# Reading a minibinder's interface with a bacterial Dabb family protein

A proline sits in a loop between a helix and a strand of our target, a bacterial Dabb family protein. What does the surface around it ask of a 92-residue minibinder? All structures and binding outcomes here are computed, not measured.

Target: MKKIVGCMLLIAIISVNAKAQSVNKQLKHVVLFGWKAGADSAAISRVVTAFKALPKQINTIKSFEWGVNNSPEHLNQGLTHCFVLTFDSEKDRDAYLVNPAHKAFTQLLPDIMEKVTVVDYWVEK

Starting binder: SIEAEATKILKKIEKELDSREVSDKEFEAIMKILIKIFKIFKKQAAKKQVSADPDLNELHNTLIVVLGKVRKKSPKNKKLVTEILEELLPGI

Folding the sequences together gives this model.
Amino acid sequence: MKKIVGCMLLIAIISVNAKAQSVNKQLKHVVLFGWKAGADSAAISRVVTAFKALPKQINTIKSFEWGVNNSPEHLNQGLTHCFVLTFDSEKDRDAYLVNPAHKAFTQLLPDIMEKVTVVDYWVEK
Amino acid sequence: SIEAEATKILKKIEKELDSREVSDKEFEAIMKILIKIFKIFKKQAAKKQVSADPDLNELHNTLIVVLGKVRKKSPKNKKLVTEILEELLPGI
Repeated sequence: MKKIVGCMLLIAIISVNAKAQSVNKQLKHVVLFGWKAGADSAAISRVVTAFKALPKQINTIKSFEWGVNNSPEHLNQGLTHCFVLTFDSEKDRDAYLVNPAHKAFTQLLPDIMEKVTVVDYWVEK
Repeated sequence: SIEAEATKILKKIEKELDSREVSDKEFEAIMKILIKIFKIFKKQAAKKQVSADPDLNELHNTLIVVLGKVRKKSPKNKKLVTEILEELLPGI
């Protein structure tokens, strides 16, 4: 004798689990750079290229995007380049921060940066 | 603040590095100052969040910039500066 209630409960449990698995918390690591006055555009491009290469070297980076400020309010305070990394957890972000590829990348910055600002946050839904 | 005074010293060092050739003996003196300022930074960063204190944040950025200039201009100090930078750059 098939228990219709038991089957519907099992289907509901599976559906809830599927939804829970599809809704992941995302940790954003946002890095904004301002460069030294008169910074060589080729040197800036080398930094951008090196940062863009990190997702292939560091598997805890779940997504990566970047851009140059084009806001019309002129409130960027000299921070022109923005990079947004996504992690699944603080553990994954912390692993990125100590990864040798990250360390090698950050060693490029002292010769060219004027300032850096970093903002980390959990995505709110 | 101690952070603001340290930043003033760093800005003076930066101005000298930008305006003239600096001797190896002068770099030895500069490195002693930078190590002292780095220790001040570490002590203050252990007490408060760098991003939440404008003076400490400016000291952090200025210290990275000046160390970068010393590394570029003083091959003798490259290894030590790189080691100090490894403690300043995590978080980016």

The binder's Ile64, Leu85 and Leu89 surround that proline, Pro110, while its last residue, Ile92, rests among the target's Phe33, Thr106, Leu109 and Val116. Each design makes swaps in the running best, initially this starting binder.

## Lys72 to Ile and Glu86 to Gln

Binder Lys72, in helix 3, grazes target Asp111, and Glu86, in helix 4, leans on target Lys103. Weaker or stronger with Ile and Gln in their places? Far weaker, by prediction.

No reliable pose emerges. Removing charges that complement the target may hurt, but neither swap can be singled out.

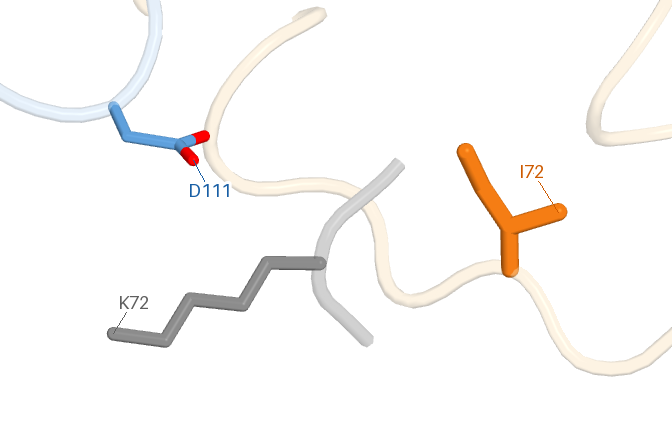
Lys72 to Ile is overlaid on the earlier pose near target Asp111, with the old side chain gray, the new orange and target residues blue. Throughout, dashed lines are the polar contacts of just the one model drawn; the text counts only contacts that most of the models share.

## Leu89 to Ile and Gly91 to His

Binder Leu89, in helix 4, lies against target Thr106, Gln107 and Pro110; Gly91, in the tail, skims target His29, Leu97 and Val118. Your call on Ile and His: keep, cut, or indifferent? Cut; predicted binding worsens sharply.

The binder cannot be placed with confidence. Perhaps isoleucine's branching suits the helix poorly, or histidine crowds the tail.

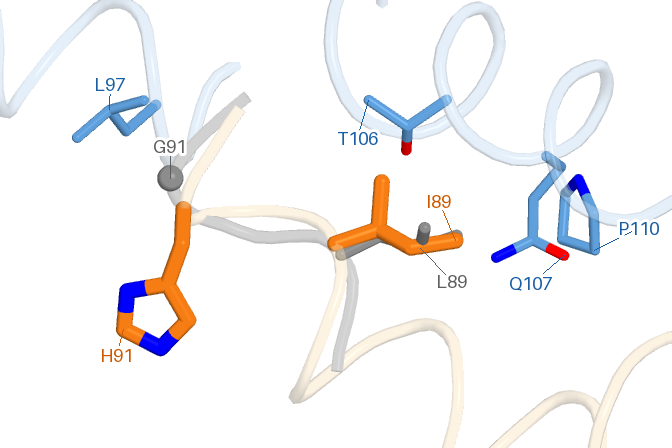
Leu89 to Ile and Gly91 to His appear with target Leu97, Thr106, Gln107 and Pro110.

## Glu86 to Asp

Binder Glu86 rests against target Lys103. Is shortening it to Asp enhancing, neutral, or detrimental? Neutral for computed affinity, so Glu stays.

Asp86 still meets Lys103 and adds a hydrogen bond to target Gln107. Either acid apparently serves here.

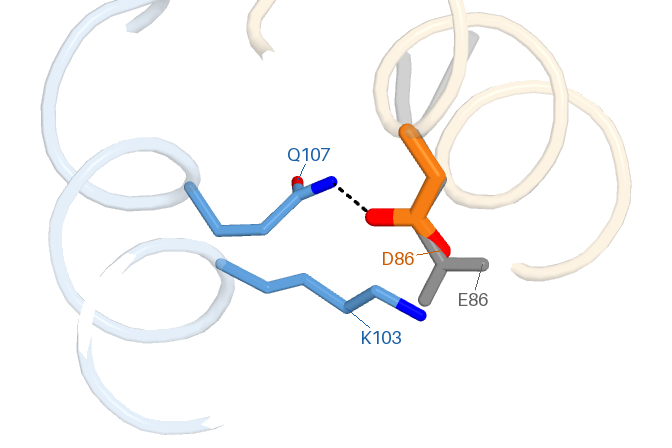
Glu86 to Asp is shown beside target Lys103 and Gln107.

## Val65 to Tyr

Binder Val65, in helix 3, contacts target Glu114. Does the Tyr variant bind more tightly than the running best? No; modelled binding is weaker.

Tyr65 lies against target Lys36 instead. The large ring may fit poorly where valine sits.

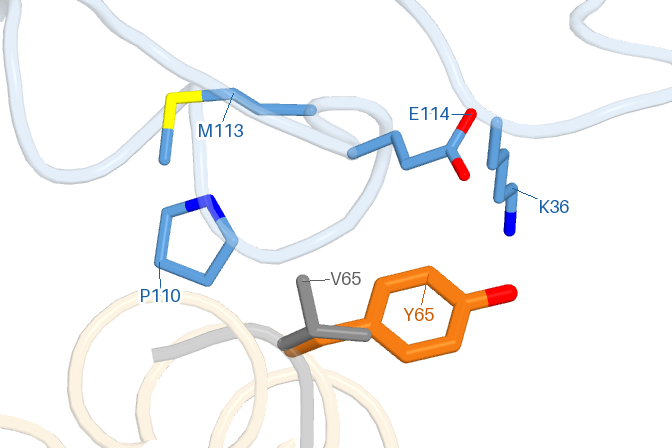
Val65 to Tyr appears among target Lys36, Pro110, Met113 and Glu114.

## Pro90 to Ala

Binder Pro90, at the end of helix 4, just reaches target His102. Does the Ala variant hold on more tightly? Seemingly yes: the predicted gain is large, and this becomes the running best.

Ala90 itself only brushes target Leu97 and His102. Nearby, however, binder Glu86 gains a salt bridge with target Lys103, and binder Leu89 settles against target Leu109. Proline restricts the backbone and lacks the amide hydrogen that helices use for bonding, so alanine probably lets this turn seat its neighbours better.

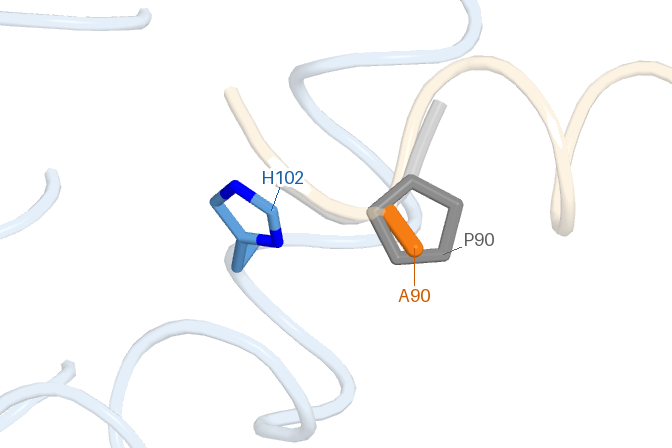
Pro90 to Ala is shown with target His102.

## Leu85 to Met and Ile92 to Val

Binder Leu85, in helix 4, presses on target Pro110; Ile92 nestles among target Val31, Phe33, Thr106, Leu109 and Val116. Weaker or stronger with Met and Val? Much weaker, the prediction says.

Met85 still meets Pro110. Val92 retains the backbone hydrogen bonds to target His29 and Tyr96 but loses Thr106, Leu109 and Val116. An underfilled pocket is plausible, though methionine could also contribute: binder Ile64 leaves Pro110, and binder Arg71 trades target Gln107 for Asp111.

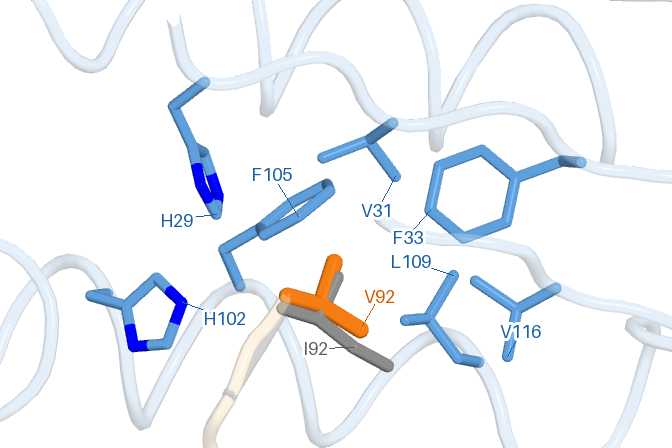
Ile92 to Val appears with target residues including Val31, Phe33, Leu109 and Val116.

## Ile64 to Tyr and Leu85 to Gln

Binder Ile64, in helix 3, contacts target Met113 and shares Pro110 with Leu85. Keep, cut, or indifferent for Tyr and Gln? Cut; expected binding falls steeply.

Tyr64 keeps Met113 and hydrogen-bonds to the backbone of target Leu109, but gives up Pro110, which Gln85 hardly reaches. The new bond probably cannot repay the lost nonpolar packing around the proline.

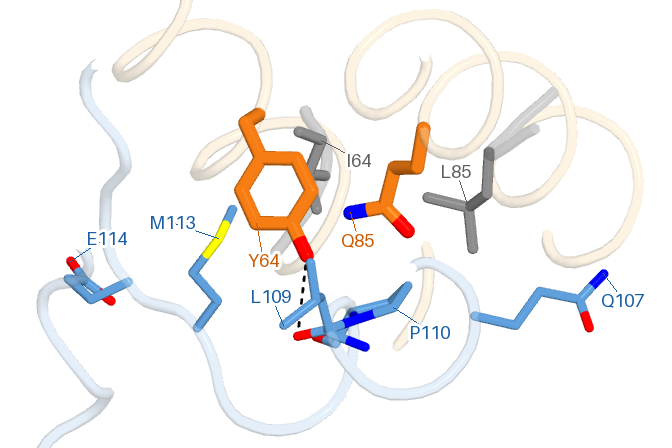
Ile64 to Tyr and Leu85 to Gln are shown around target Leu109, Pro110 and Met113.

## Leu85 to Tyr and Glu86 to Arg

Binder Leu85 covers target Pro110, and Glu86 pairs with target Lys103. Are Tyr and Arg here enhancing, neutral, or detrimental? Strongly detrimental to predicted affinity.

Arg86 replaces the salt bridge with neighbouring positive charges. Tyr85 stays on Pro110, but binder Ile64 loses it. Repulsion and crowding are both plausible, and this design cannot separate them.

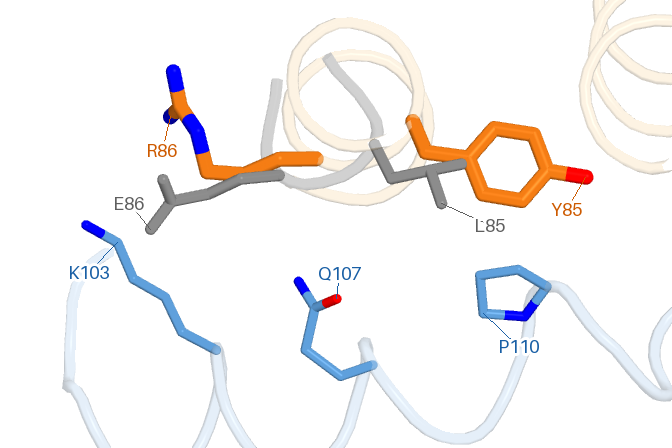
Leu85 to Tyr and Glu86 to Arg appear with target Lys103, Gln107 and Pro110.

## Lys36 to Ala

The binder's own Lys36, in helix 2, makes no lasting contact with the target. Does the Ala variant bind more tightly than the running best? No, computed binding is essentially unchanged, and Lys stays.

Ala36 is equally unengaged, as you would expect away from the interface.

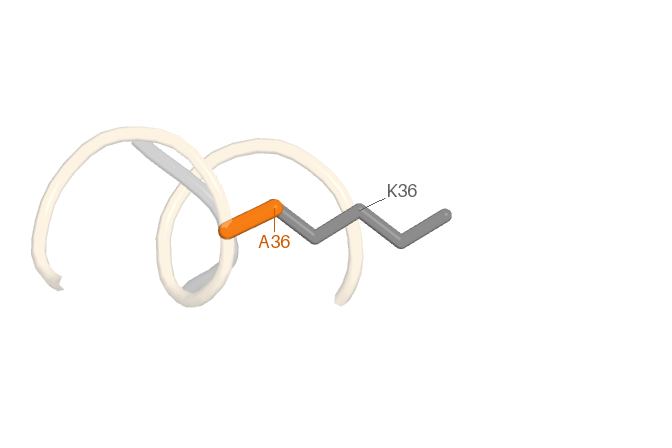
Binder Lys36 to Ala is shown with no target residue near enough to draw.

## Ser51 to Ala

Ser51, in a binder loop, lightly touches Thr117 and Val118 on a target strand. Does Ala hold on more tightly? Seemingly not; the modelled grip stays similar, so Ser remains.

Ala51 makes the same faint contacts, suggesting that the serine hydroxyl contributes little.

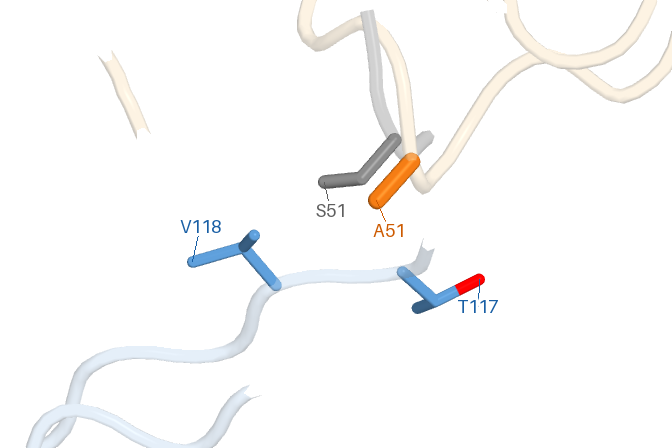
Ser51 to Ala appears beside target Thr117 and Val118.

## Glu86 to Asp, with Ala90 in place

Binder Glu86 now has its salt bridge to target Lys103. Weaker or stronger with Asp this time? Neither, by prediction, and Glu stays.

The shorter Asp86 leaves Lys103 and hydrogen-bonds to target Gln107. One polar contact may roughly pay for the other.

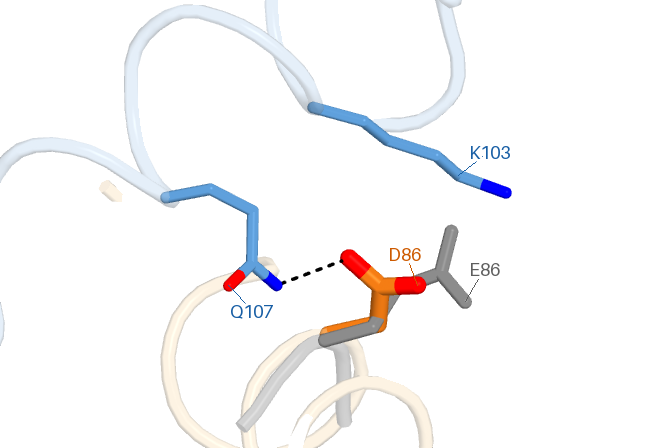
Glu86 to Asp is drawn with target Lys103 and Gln107.

## Ser51 to Asn and Asn57 to Gln

Binder Ser51 skims target Thr117 and Val118, while Asn57, in helix 3, grazes target Val116. Your call on Asn and Gln: keep, cut, or indifferent? Keep; predicted binding improves, and both swaps join Ala90 in the running best.

Asn51 hydrogen-bonds to Thr117 and the backbone of Val118, whereas Gln57 only brushes Val116 and Thr117. An amide reaches farther than serine's hydroxyl and offers both a donor and an acceptor, which suits a strand. That may explain the gain, but neither swap is tested alone.

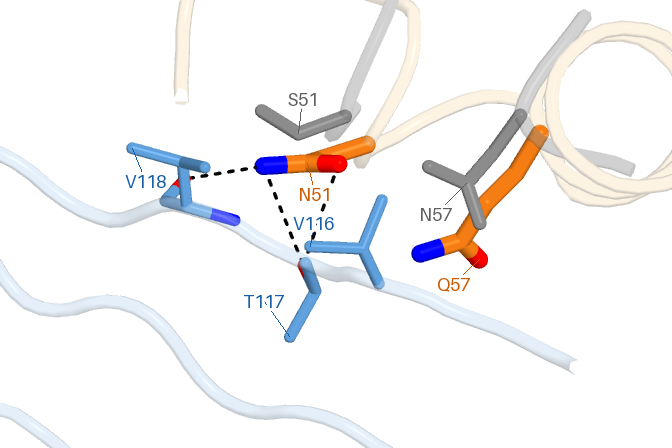
Ser51 to Asn and Asn57 to Gln appear along target Val116, Thr117 and Val118.

## Leu85 to Tyr

Binder Leu85 sits against target Pro110. Is Tyr on its own enhancing, neutral, or detrimental? Detrimental, with a large drop in computed affinity.

Tyr85 retains Pro110, but binder Ile64 loses it again. Binder Arg71 loses its bond to the backbone of target Gln107, and binder Asn51 its bond to target Thr117. Despite new polar contacts elsewhere, the bulky ring seems to unseat the binder.

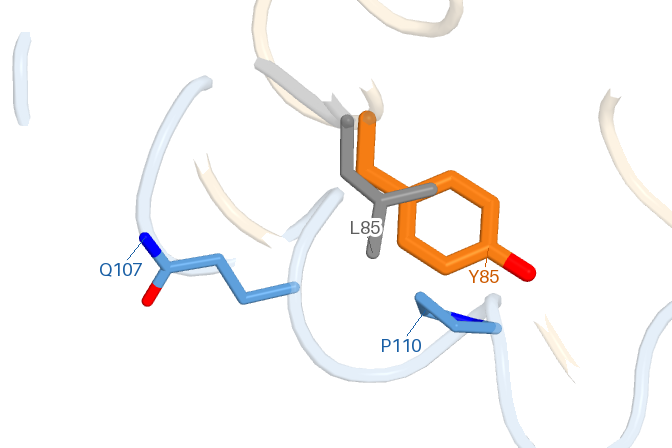
Leu85 to Tyr is shown near target Gln107 and Pro110.

## Ile64 to Thr and Val65 to Ile

Binder Ile64 rests on target Pro110 and Met113; Val65 now only skirts those residues and target Lys36 and Glu114. With Thr and Ile, does the design bind more tightly than the running best? No; predicted binding is weaker.

Thr64 keeps its partners and Ile65 meets Lys36 and Glu114, yet hydrogen bonds vanish between binder Asn61 and target Val116, and between binder Thr82 and target Gln107. A more polar residue at 64 or a larger one at 65 may shift the helices.

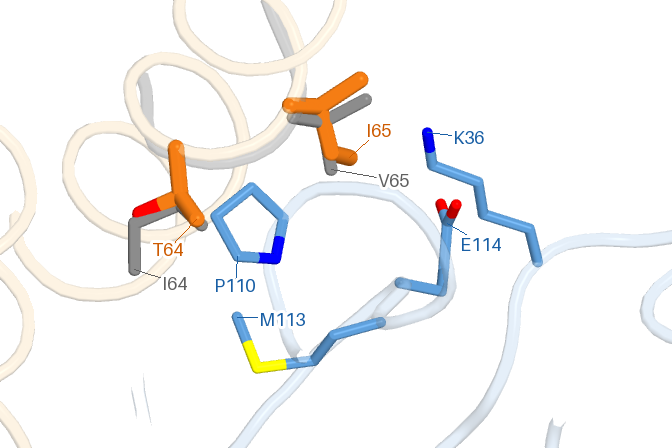
Ile64 to Thr and Val65 to Ile appear with target Lys36, Pro110, Met113 and Glu114.

## Val65 to Tyr and Arg71 to Leu

In helix 3, binder Val65 grazes the target around Glu114, and Arg71 hydrogen-bonds to the side chain and backbone of target Gln107. Do Tyr and Leu hold on more tightly? Seemingly not; the modelled grip loosens greatly.

Tyr65 again finds target Lys36, Leu71 has no stable partner, and the binder loses polar links at Asn51, Thr82 and Glu86. Leucine's side chain cannot hydrogen-bond, which likely adds to the cost seen earlier with tyrosine alone.

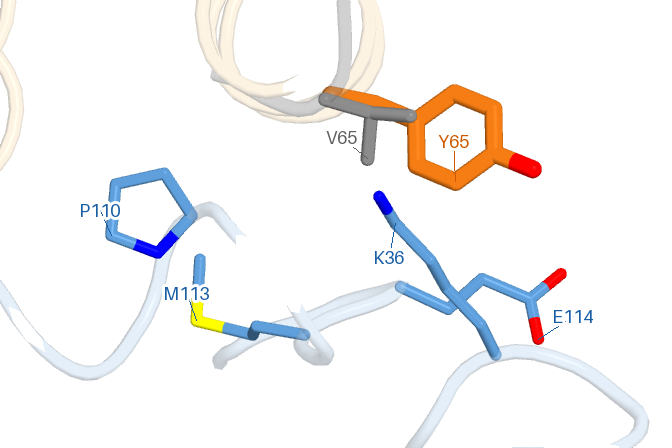
Val65 to Tyr is drawn among target Lys36, Pro110, Met113 and Glu114.

## Thr82 to Asn and Glu86 to Asp

In helix 4, binder Thr82 bonds through its backbone to target Gln107, and Glu86 pairs with target Lys103. Weaker or stronger with Asn and Asp? Neither; expected binding is similar, and the running best stands.

Asn82 keeps the backbone bond, which presumably depends little on the side chain. Asp86 again trades Lys103 for Gln107, while binder Arg71 gains a salt bridge to target Asp111. The exchanges appear to balance.

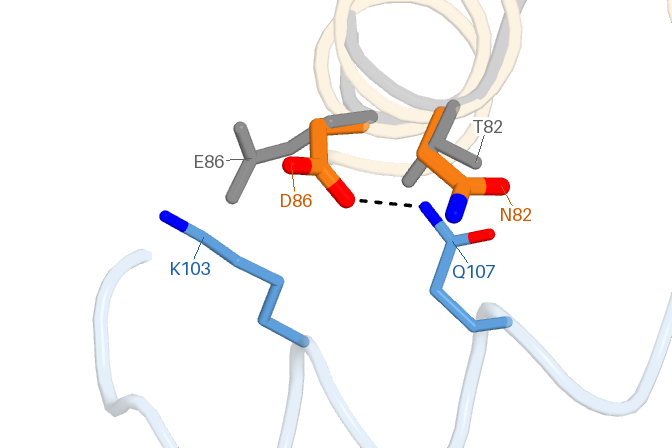
Thr82 to Asn and Glu86 to Asp appear beside target Lys103 and Gln107.

## What does this target want?

The best design overall carries Ser51 to Asn, Asn57 to Gln and Pro90 to Ala. It is predicted to bind far better than the start, with a confidently modelled interface.

Final binder: SIEAEATKILKKIEKELDSREVSDKEFEAIMKILIKIFKIFKKQAAKKQVNADPDLQELHNTLIVVLGKVRKKSPKNKKLVTEILEELLAGI

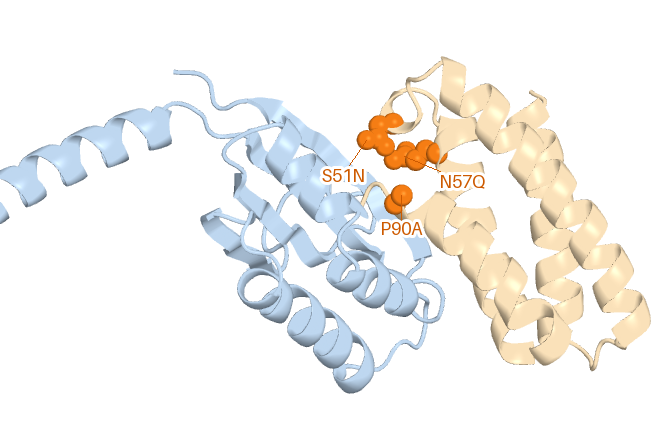
The final complex shows the target pale blue, the binder pale orange and the changed side chains as orange spheres.

The predictions favor medium-sized aliphatic side chains around target Pro110, namely binder Ile64, Leu85 and Leu89, with Ile92 filling the pocket by target Phe33 and bonding through its backbone to target His29 and Tyr96. Every design altering these binder positions fares worse, although only position 85 is tested alone.

Around that core, they favor polar groups with enough reach: binder Arg71 at target Gln107, and binder Asn51 and Asn61 along the target strand from Val116 to Val118. Binder position 86 accepts either acid near target Lys103, position 82 appears to tolerate Thr or Asn, and position 90 does much better with alanine than proline.

They argue against tyrosine at binder positions 65 and 85 and, less certainly, against shrinking Ile92 or removing the negative charge at 86. An added hydrogen bond or salt bridge does not seem to make up for disturbed packing around the target's proline.